# A Minibinder Against a Putative RelE-like Toxin

The starting design is a 63-residue minibinder that lays a four-stranded sheet against its target, a putative RelE-like toxin protein from Escherichia coli.

Target sequence: MRYQVKFREDALKEWQKLDKAIQQQFAKKLKKCCDNPHIPSAKLRGIKDCYKIKLRASGFRLVYQVIDEQLIIAVVAVGKRERSDVYNLASERMR

Starting design: RFAAVMVPYRPRGDAAVAEIWVLVEDDGSATFFAFYDDGSVREVTLSPDERREAIRLAREAQQ

In silico complex, binder last:
């Protein structure tokens, strides 16, 4: 069963600011996560059911939450490592 | 609540080589990503009929 990707409002605003190339790279990785979003090496500590996606060349990071009951990958935060602490933002948004 | 959804869209006409995913925002705007067999991804424009169908399917998935 394949998961659906959905965006929180605050994460969508951050997504809209991304260059098109960065959006394309994240879309590719999110598509792969839809078959199995529970990737142990990507799991974040301290934020329930959240995982990270990193674009190593550009320094962008994305946090998503897995909601198994609804088969949803919810994008919680996205940003560049140097401009914001995306993991702290995700933690605040998940409280 | 969620402000956008990204879902697969599969045209009904001739077999398409690329898989297409559509991101539909609450304001009705849509972005289309085509995924090709070589692993590349590009933003694309669909025909008006395909665009209308893709947006309809994405909104149904948002229930």
């Amino acid at each position: 069963m394949r998961y659906q990707v959905k965006f929180r409002e605050d994460a969508l605003k951050e997504w809209q600011k991304l260059d098109k190339a960065i959006q394309q790279q994240f879309a590719k990785k999110l598509k792969k996560c839809c078959d199995n979003p529970h990737i142990p090496s990507a799991k974040l500590r301290g934020i329930k059911d959240c995982y990270k996606i990193k674009l190593r060349a550009s320094g962008f990071r994305l946090v998503y939450q897995v909601i198994d009951e609804q088969l949803i990958i919810a994008v919680v935060a996205v940003g560049k490592r140097e401009r914001s602490d995306v993991y702290n933002l995700a933690s605040e948004r998940m409280r | 609540r969620f402000a956008a959804v990204m879902v697969p869209y599969r045209p009904r006409g001739d077999a398409a080589v690329a898989e297409i995913w559509v991101l539909v925002e609450d304001d009705g705007s849509a972005t289309f990503f085509a995924f090709y067999d070589d692993g590349s991804v590009r933003e694309v424009t669909l025909s008006p009929d395909e665009r209308r169908e893709a947006i309809r399917l994405a909104r149904e998935a948002q229930q």

The binder's first strand pairs with the backbone of target Val5 and Phe7, while side chains across its sheet meet the target's helices. Each variant is made from, and compared with, the best design so far, called the baseline. All structures and binding effects here are computed, and none has been tested by experiment.

## The sheet face and its edges

The first variant changes binder Phe35 to Ala, removing a third-strand ring that rests against target Ala27, Lys28 and Lys31. It is predicted to bind much more weakly and is set aside. Alanine reaches only Lys31. Lysine has a long hydrocarbon stem beneath its charge, and the ring probably helps by covering such nonpolar surface.

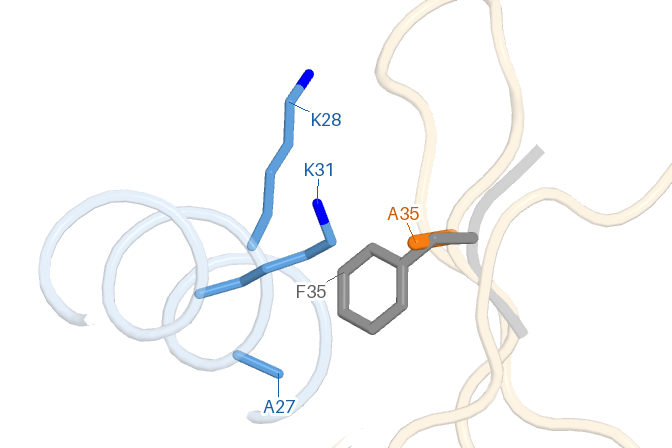
Binder Phe35 to Ala, with the old side chain gray, the new one orange, and target Ala27, Lys28 and Lys31 blue. In every panel, a dashed line is a polar contact in that particular model; the discussion ignores those that don't recur across predictions.

Next, binder Trp21 to Glu is paired with Glu43 to Tyr. The tryptophan, on the second strand, touches target Arg2, Lys31 and Cys34, while the fourth-strand glutamate forms a salt bridge with target Lys20. The pair underperforms severely in silico. No reliable bound arrangement emerges, so contacts cannot explain the result, though losing the large ring is a plausible cause.

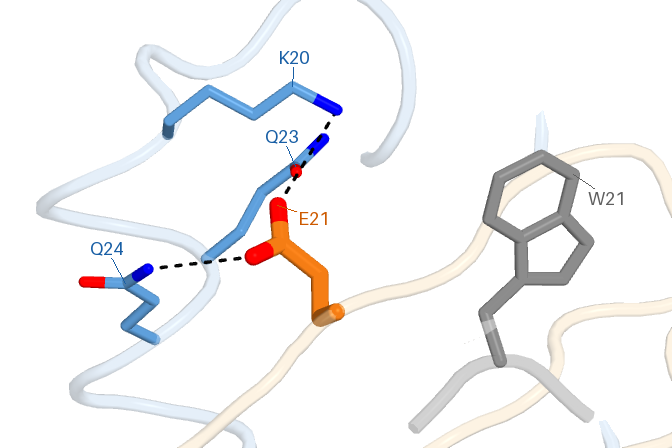
Binder Trp21 to Glu, with the old binder laid onto the new pose and target Lys20, Gln23 and Gln24 drawn.

Binder Met6 to Gln and Glu25 to Ala come together. Met6, on the pairing strand, contacts target Val5, Phe7 and Trp15; Glu25, on the second strand, touches target Leu12 and hydrogen bonds to Gln16. The combination is predicted to be neutral, and the baseline stays. Gln6 keeps the backbone pairing with target Val5 and adds a backbone hydrogen bond to Gln4, while Ala25 hardly reaches the target. The lost contacts may be dispensable or offset by the new ones.

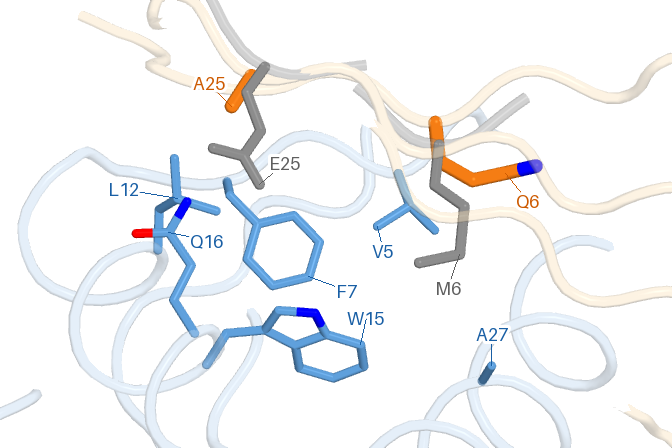
Binder Met6 to Gln and Glu25 to Ala, with target Val5, Phe7, Leu12, Trp15 and Gln16.

Another variant combines binder Phe2 to Glu with Val41 to Asp. Phe2, in the N-terminal loop, nestles among target Lys6, Phe7, Arg8, Ile72 and Ala74, and fourth-strand Val41 meets target Gln24. The result is expected to be a weaker binder. Glu2 forms a salt bridge with target Lys6 but leaves the rest of the patch, and Asp41 only grazes the target. An exposed ion pair seems a poor exchange for nonpolar contact.

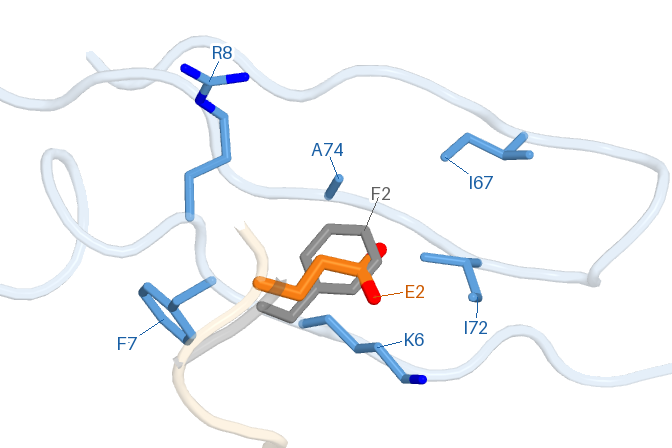
Binder Phe2 to Glu, with target Lys6, Phe7, Arg8, Ile72 and Ala74.

Binder Trp21 to Asp replaces the ring lying against target Arg2, Lys31 and Cys34, and Gln62 to Leu alters a helix residue that skims target Lys6. Together they are predicted to be strongly deleterious. The binder cannot be placed with confidence, leaving no contacts to interpret, but nearby positive charges appear insufficient reason to put an acid at position 21.

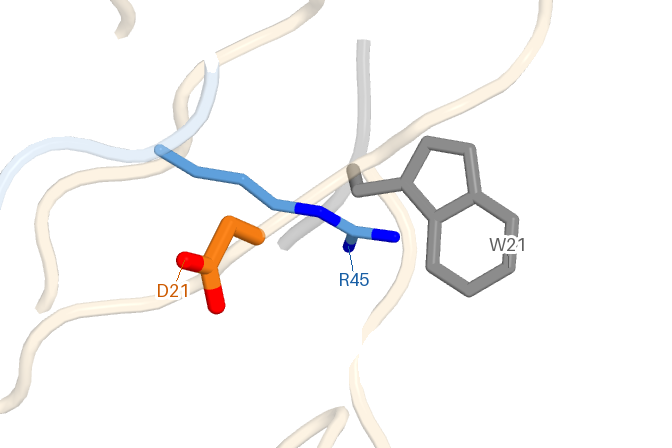
Binder Trp21 to Asp, with the old binder laid onto the new pose and target Arg45 drawn.

Binder Pro8 to Gln accompanies Phe33 to Trp. Pro8, on the first strand, has no steady partner, whereas third-strand Phe33 touches target Trp15, Gln23, Gln24 and Ala27. This variant is predicted to bind more tightly and becomes the baseline. Gln8 hydrogen bonds to target Arg2, Trp33 lies against target Trp15 and Ala27, and binder Met6 shifts toward target Ala27 and Lys31. The new bond, the broader ring or the removal of a strand proline could each contribute.

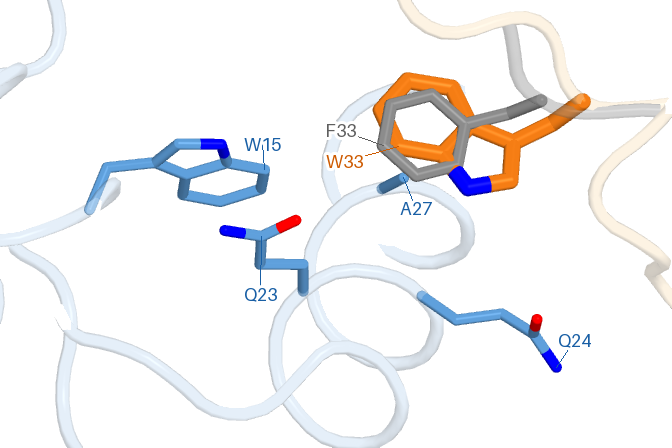
Binder Phe33 to Trp, with target Trp15, Gln23, Gln24 and Ala27.

## The pairing strand and the far side of the sheet

The next variant carries binder Ala3 to Leu, Met6 to Arg, Glu25 to Ala and Trp33 to Phe. Ala3 and Met6 pair with target Phe7 and Val5, respectively; Glu25 meets target Leu12 and Gln16, and Trp33 target Trp15 and Ala27. Much weaker binding is predicted, with no dependable pose. Arginine near target Lys31 might be repelled, but no single mutation can be blamed.

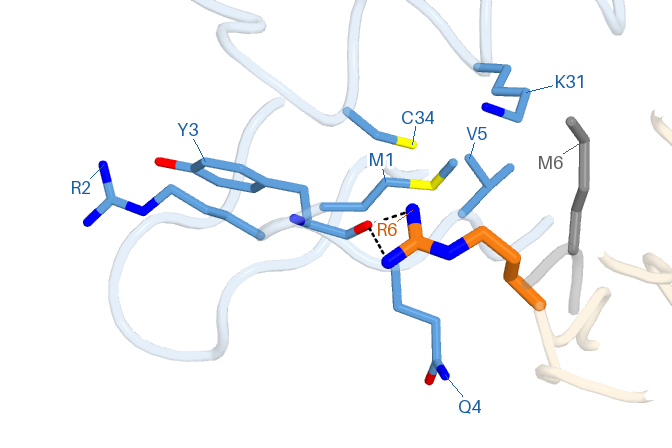
Binder Met6 to Arg, with target Met1 through Val5, Lys31 and Cys34.

Binder Asp37 to Tyr changes a loop residue with no lasting target contact. It underperforms in silico. The tyrosine finds no partner either, while binder Met6 moves from target Ala27 and Lys31 to Phe7. Direct contacts do not explain the loss, which may arise from altered loop shape.

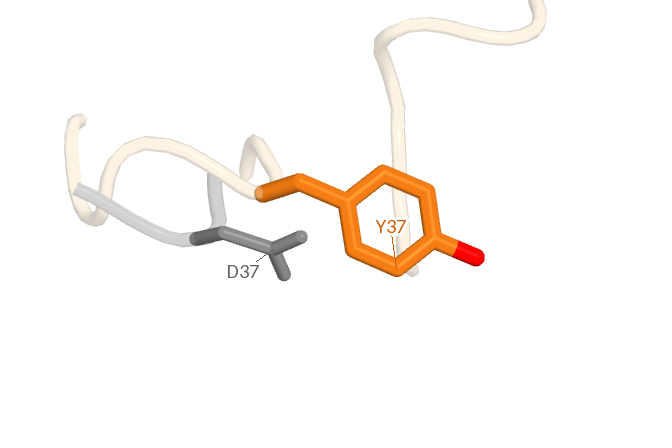
Binder Asp37 to Tyr, with no target residue close enough to be drawn.

Binder Met6 to Glu, Ile20 to Val, Val41 to Ala and Gln62 to Leu are made together. Met6 touches target Val5, Ala27 and Lys31, Val41 meets target Gln24, and the others make little or no contact. The set is predicted to be strongly deleterious. Glu6 keeps the strand pairing but loses the helix contacts, Ala41 retains only its backbone hydrogen bond, and binder Trp21 leaves its usual partners for target Val5. A charge at position 6 may disturb the neighboring ring.

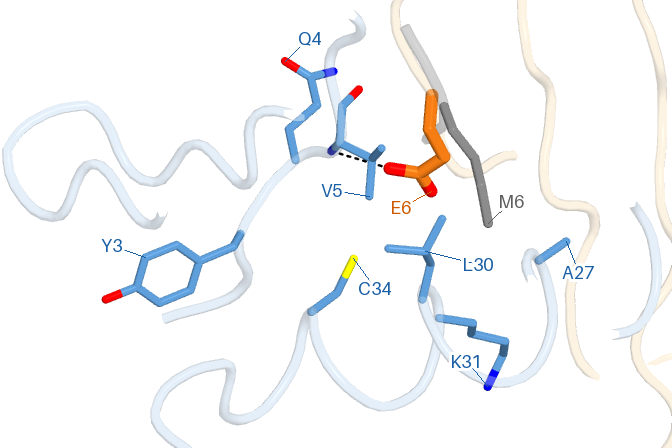
Binder Met6 to Glu, with target Gln4, Val5, Ala27, Leu30, Lys31 and Cys34.

Binder Val41 to Ser is tested alone. The valine leans on target Gln24 and makes a backbone hydrogen bond to it. Serine outperforms it in silico and is carried forward. It preserves both interactions and adds a side-chain hydrogen bond, while binder Glu43 gains a backbone bond to the same glutamine. A small hydroxyl probably suits this polar amide.

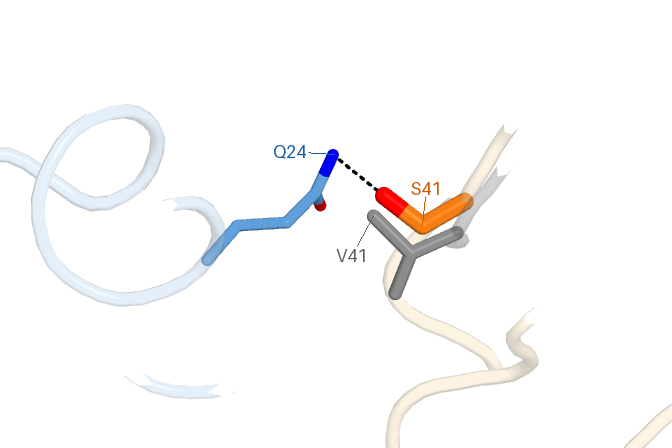
Binder Val41 to Ser, with target Gln24.

## The second strand

Binder Trp21 to His substitutes another aromatic ring for the one now touching target Lys31 and Cys34. The variant is expected to be a much weaker binder. Histidine reaches only Lys31, and binder Met6 loses target Ala27, Leu30 and Lys31. This isolated mutation suggests that tryptophan's broad nonpolar surface matters, consistent with the variants carrying glutamate or aspartate here.

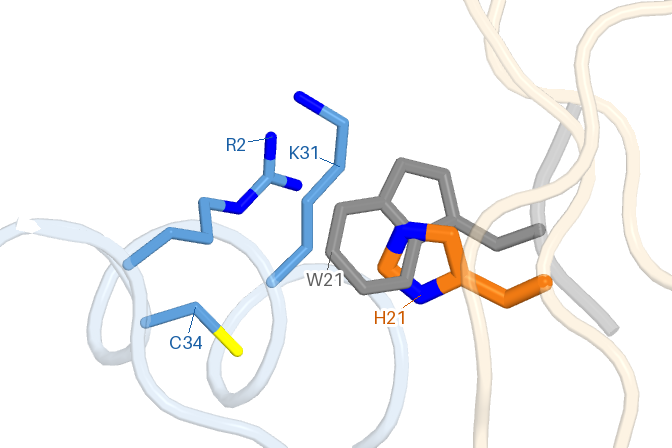
Binder Trp21 to His, with target Arg2, Lys31 and Cys34.

Binder Val5 to Leu, Leu23 to Met, Glu25 to Ala and Arg51 to Gln follow. Binder Val5 touches target Lys6, Leu23 target Phe7 and Trp15, and Glu25 target Leu12 and Gln16; Arg51, in the binder's helix, has no steady partner. The variant is predicted to bind more weakly. Leu5 adds target Gln4 and Met23 keeps the aromatic partners, but Ala25 makes only faint contact, and the backbone bond from binder Ala61 moves from target Lys6 to Gln4. Several small disturbances may add up.

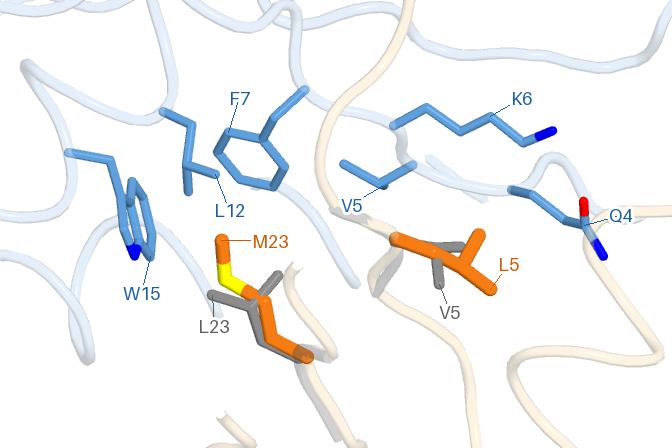
Binder Leu23 to Met and Val5 to Leu, with target Gln4, Lys6, Phe7 and Trp15.

## The N-terminal segment and the rim

One variant joins binder Phe2 to Tyr, Val24 to Leu, Ser29 to Arg and Ser41 to Val. Phe2 occupies the patch around target Phe7 and Ile72, Ser41 bonds to target Gln24, and the others lack steady contacts. It is predicted to bind slightly more tightly, and all four mutations enter the baseline. Tyr2 keeps the patch, Leu24 has no steady partner, Arg29 brushes target Gln16, and binder Glu19 regains a salt bridge with target Arg2. Val41 gives up the previously favorable hydroxyl, so the source of the gain is unclear.

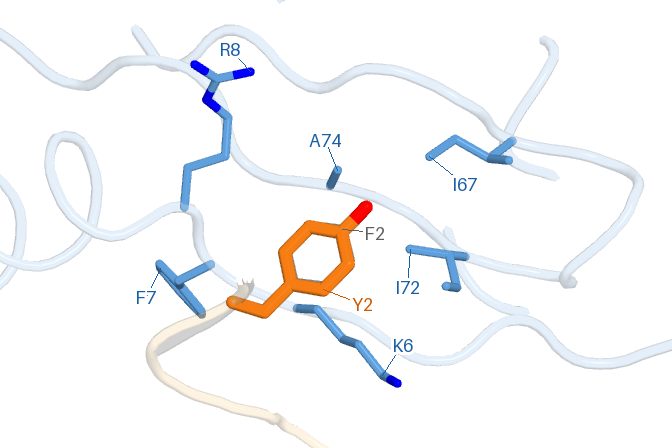
Binder Phe2 to Tyr, with target Lys6, Phe7, Arg8, Ile72 and Ala74.

Binder Tyr2 to Phe then reverts only the ring touching target Lys6, Phe7, Arg8, Ile72 and Ala74. The mutation is predicted to be neutral, and tyrosine stays. The contacts are unchanged, suggesting that the ring does the work and its hydroxyl contributes little to the preceding gain.

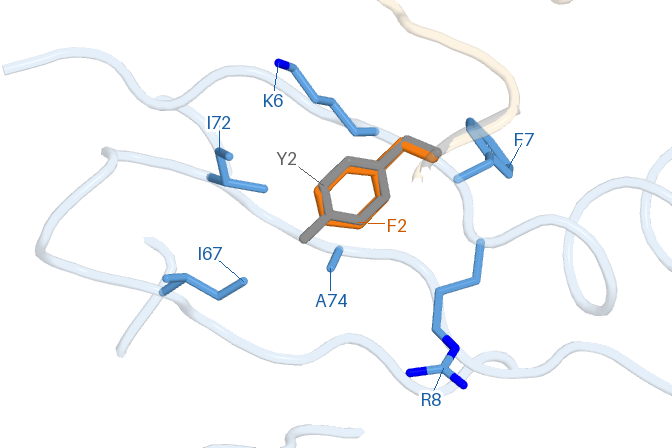
Binder Tyr2 to Phe, with target Lys6, Phe7, Arg8, Ile72 and Ala74.

Binder Glu25 to Leu comes with Ala61 to Asp. Glu25 meets target Leu12 and Gln16, while Ala61, in the binder's helix, makes a backbone hydrogen bond to target Lys6. The pair underperforms by a wide margin in silico. Leu25 keeps only target Leu12, and Asp61 has no steady contact. Since an earlier neutral variant also lacks the Gln16 bond, the aspartate or the leucine's shape is a likelier cause than that missing bond.

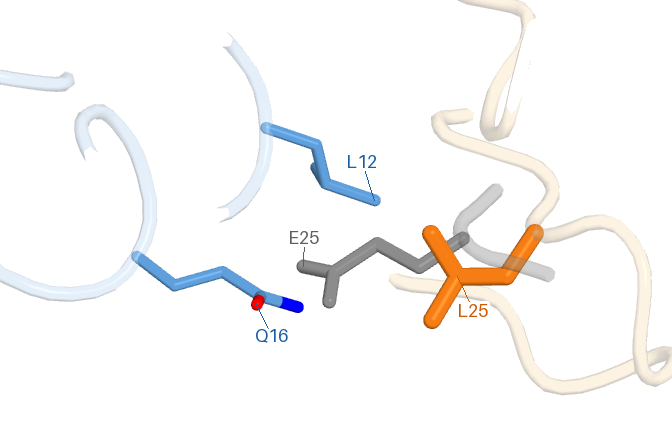
Binder Glu25 to Leu, with target Leu12 and Gln16.

Binder Ala3 to Pro is combined with Trp21 to His. Ala3 pairs with the backbone of target Phe7 and touches Glu9 and Leu12; Trp21 covers target Arg2, Lys31 and Cys34. A far weaker binder is expected. Proline, which has no amide hydrogen, loses the pairing despite touching target Arg8, Glu9 and Leu12, and histidine again reaches only Lys31. Histidine alone already carries a large predicted cost, so proline's share is uncertain.

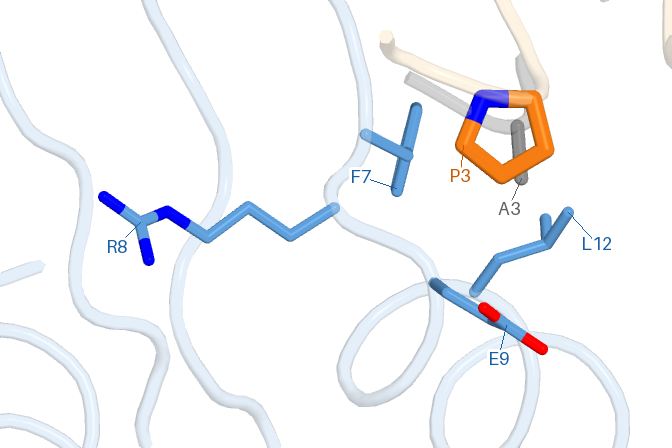
Binder Ala3 to Pro, with target Phe7, Arg8, Glu9 and Leu12.

Binder Val5 to Leu, Met6 to Arg, Gln8 to Pro and Glu25 to Ala form another variant. On the target, the valine touches Lys6, the methionine Val5, Ala27 and Lys31, the glutamine Arg2, and the glutamate Leu12 and Gln16. The combination is predicted to be highly deleterious. The pose shifts: Arg6 abandons the strand pairing for target Met1 and Cys34, and the other new residues make little or no contact. Arginine and proline may together upset the strand's alignment.

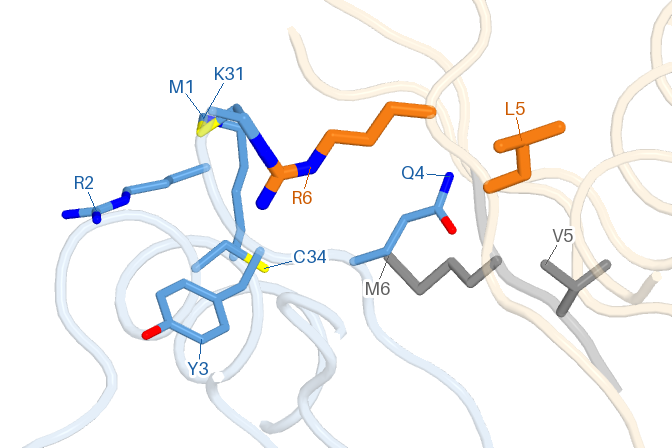
Binder Met6 to Arg and Val5 to Leu, with the old binder laid onto the new pose and target Met1 through Gln4, Lys31 and Cys34 drawn.

Binder Tyr2 to Ile is made with Glu25 to Thr, Val41 to Ser and Glu43 to Trp. The old residues meet, respectively, the target's Ile72 patch, Leu12 and Gln16, Gln24, and Lys20. This variant is predicted to bind far more weakly. Ile2 retains only target Lys6, Thr25 loses the Gln16 bond, and Trp43 trades its salt bridge for contact with target Lys20 and Gln24. Ser41 now scarcely reaches Gln24, suggesting that its earlier benefit depends on its surroundings.

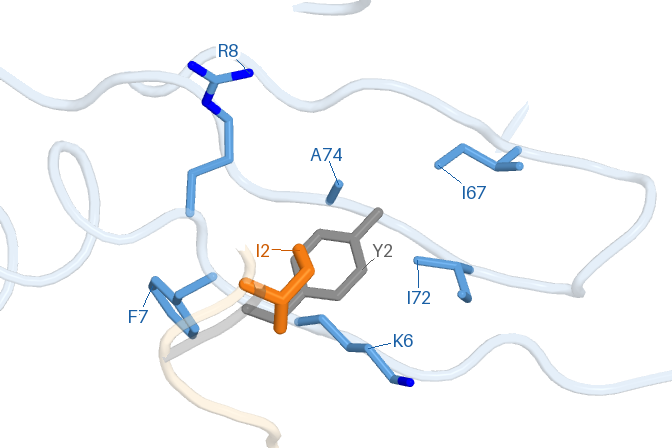
Binder Tyr2 to Ile, with target Lys6, Phe7, Arg8, Ile72 and Ala74.

## The whole interface

The best design carries Phe2 to Tyr, Pro8 to Gln, Val24 to Leu, Ser29 to Arg and Phe33 to Trp. It is predicted to bind much more tightly than the starting design, and its interface is modeled with confidence.

Final design: RYAAVMVQYRPRGDAAVAEIWVLLEDDGRATFWAFYDDGSVREVTLSPDERREAIRLAREAQQ

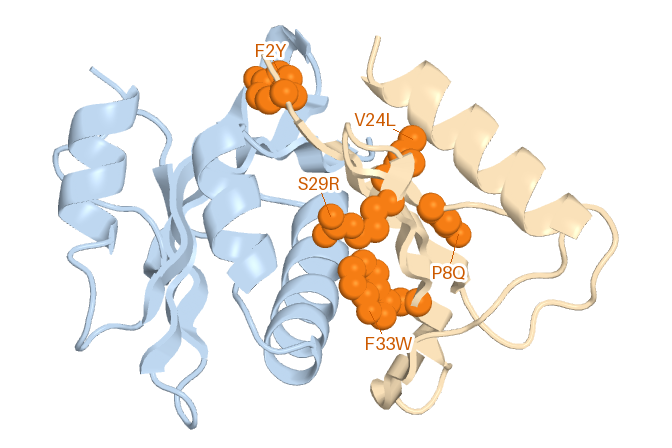
The final complex, with the target pale blue, the binder pale orange and the side chains that differ from the start as orange spheres.

The predictions favor a binder whose residues 3, 4 and 6 pair with the target's strand, surrounded by large aromatic side chains. These are Phe or Tyr at position 2 for the patch around target Ile72, Trp at 21 for target Lys31 and Cys34, and Phe at 35 for target Ala27 and the nearby lysine stems. Single mutations give the firmest support to positions 21 and 35. Trp33 and Gln8 are favored as a pair, and position 41 accepts Val or, with a context-dependent benefit, Ser.

The predictions argue against shrinking those rings or exchanging them for acids, even beside the target's positive charges. Tyrosine at binder position 37 is also disfavored. Charges at 6, proline at 3 and aspartate at 61 deserve caution, although each appears only alongside other mutations.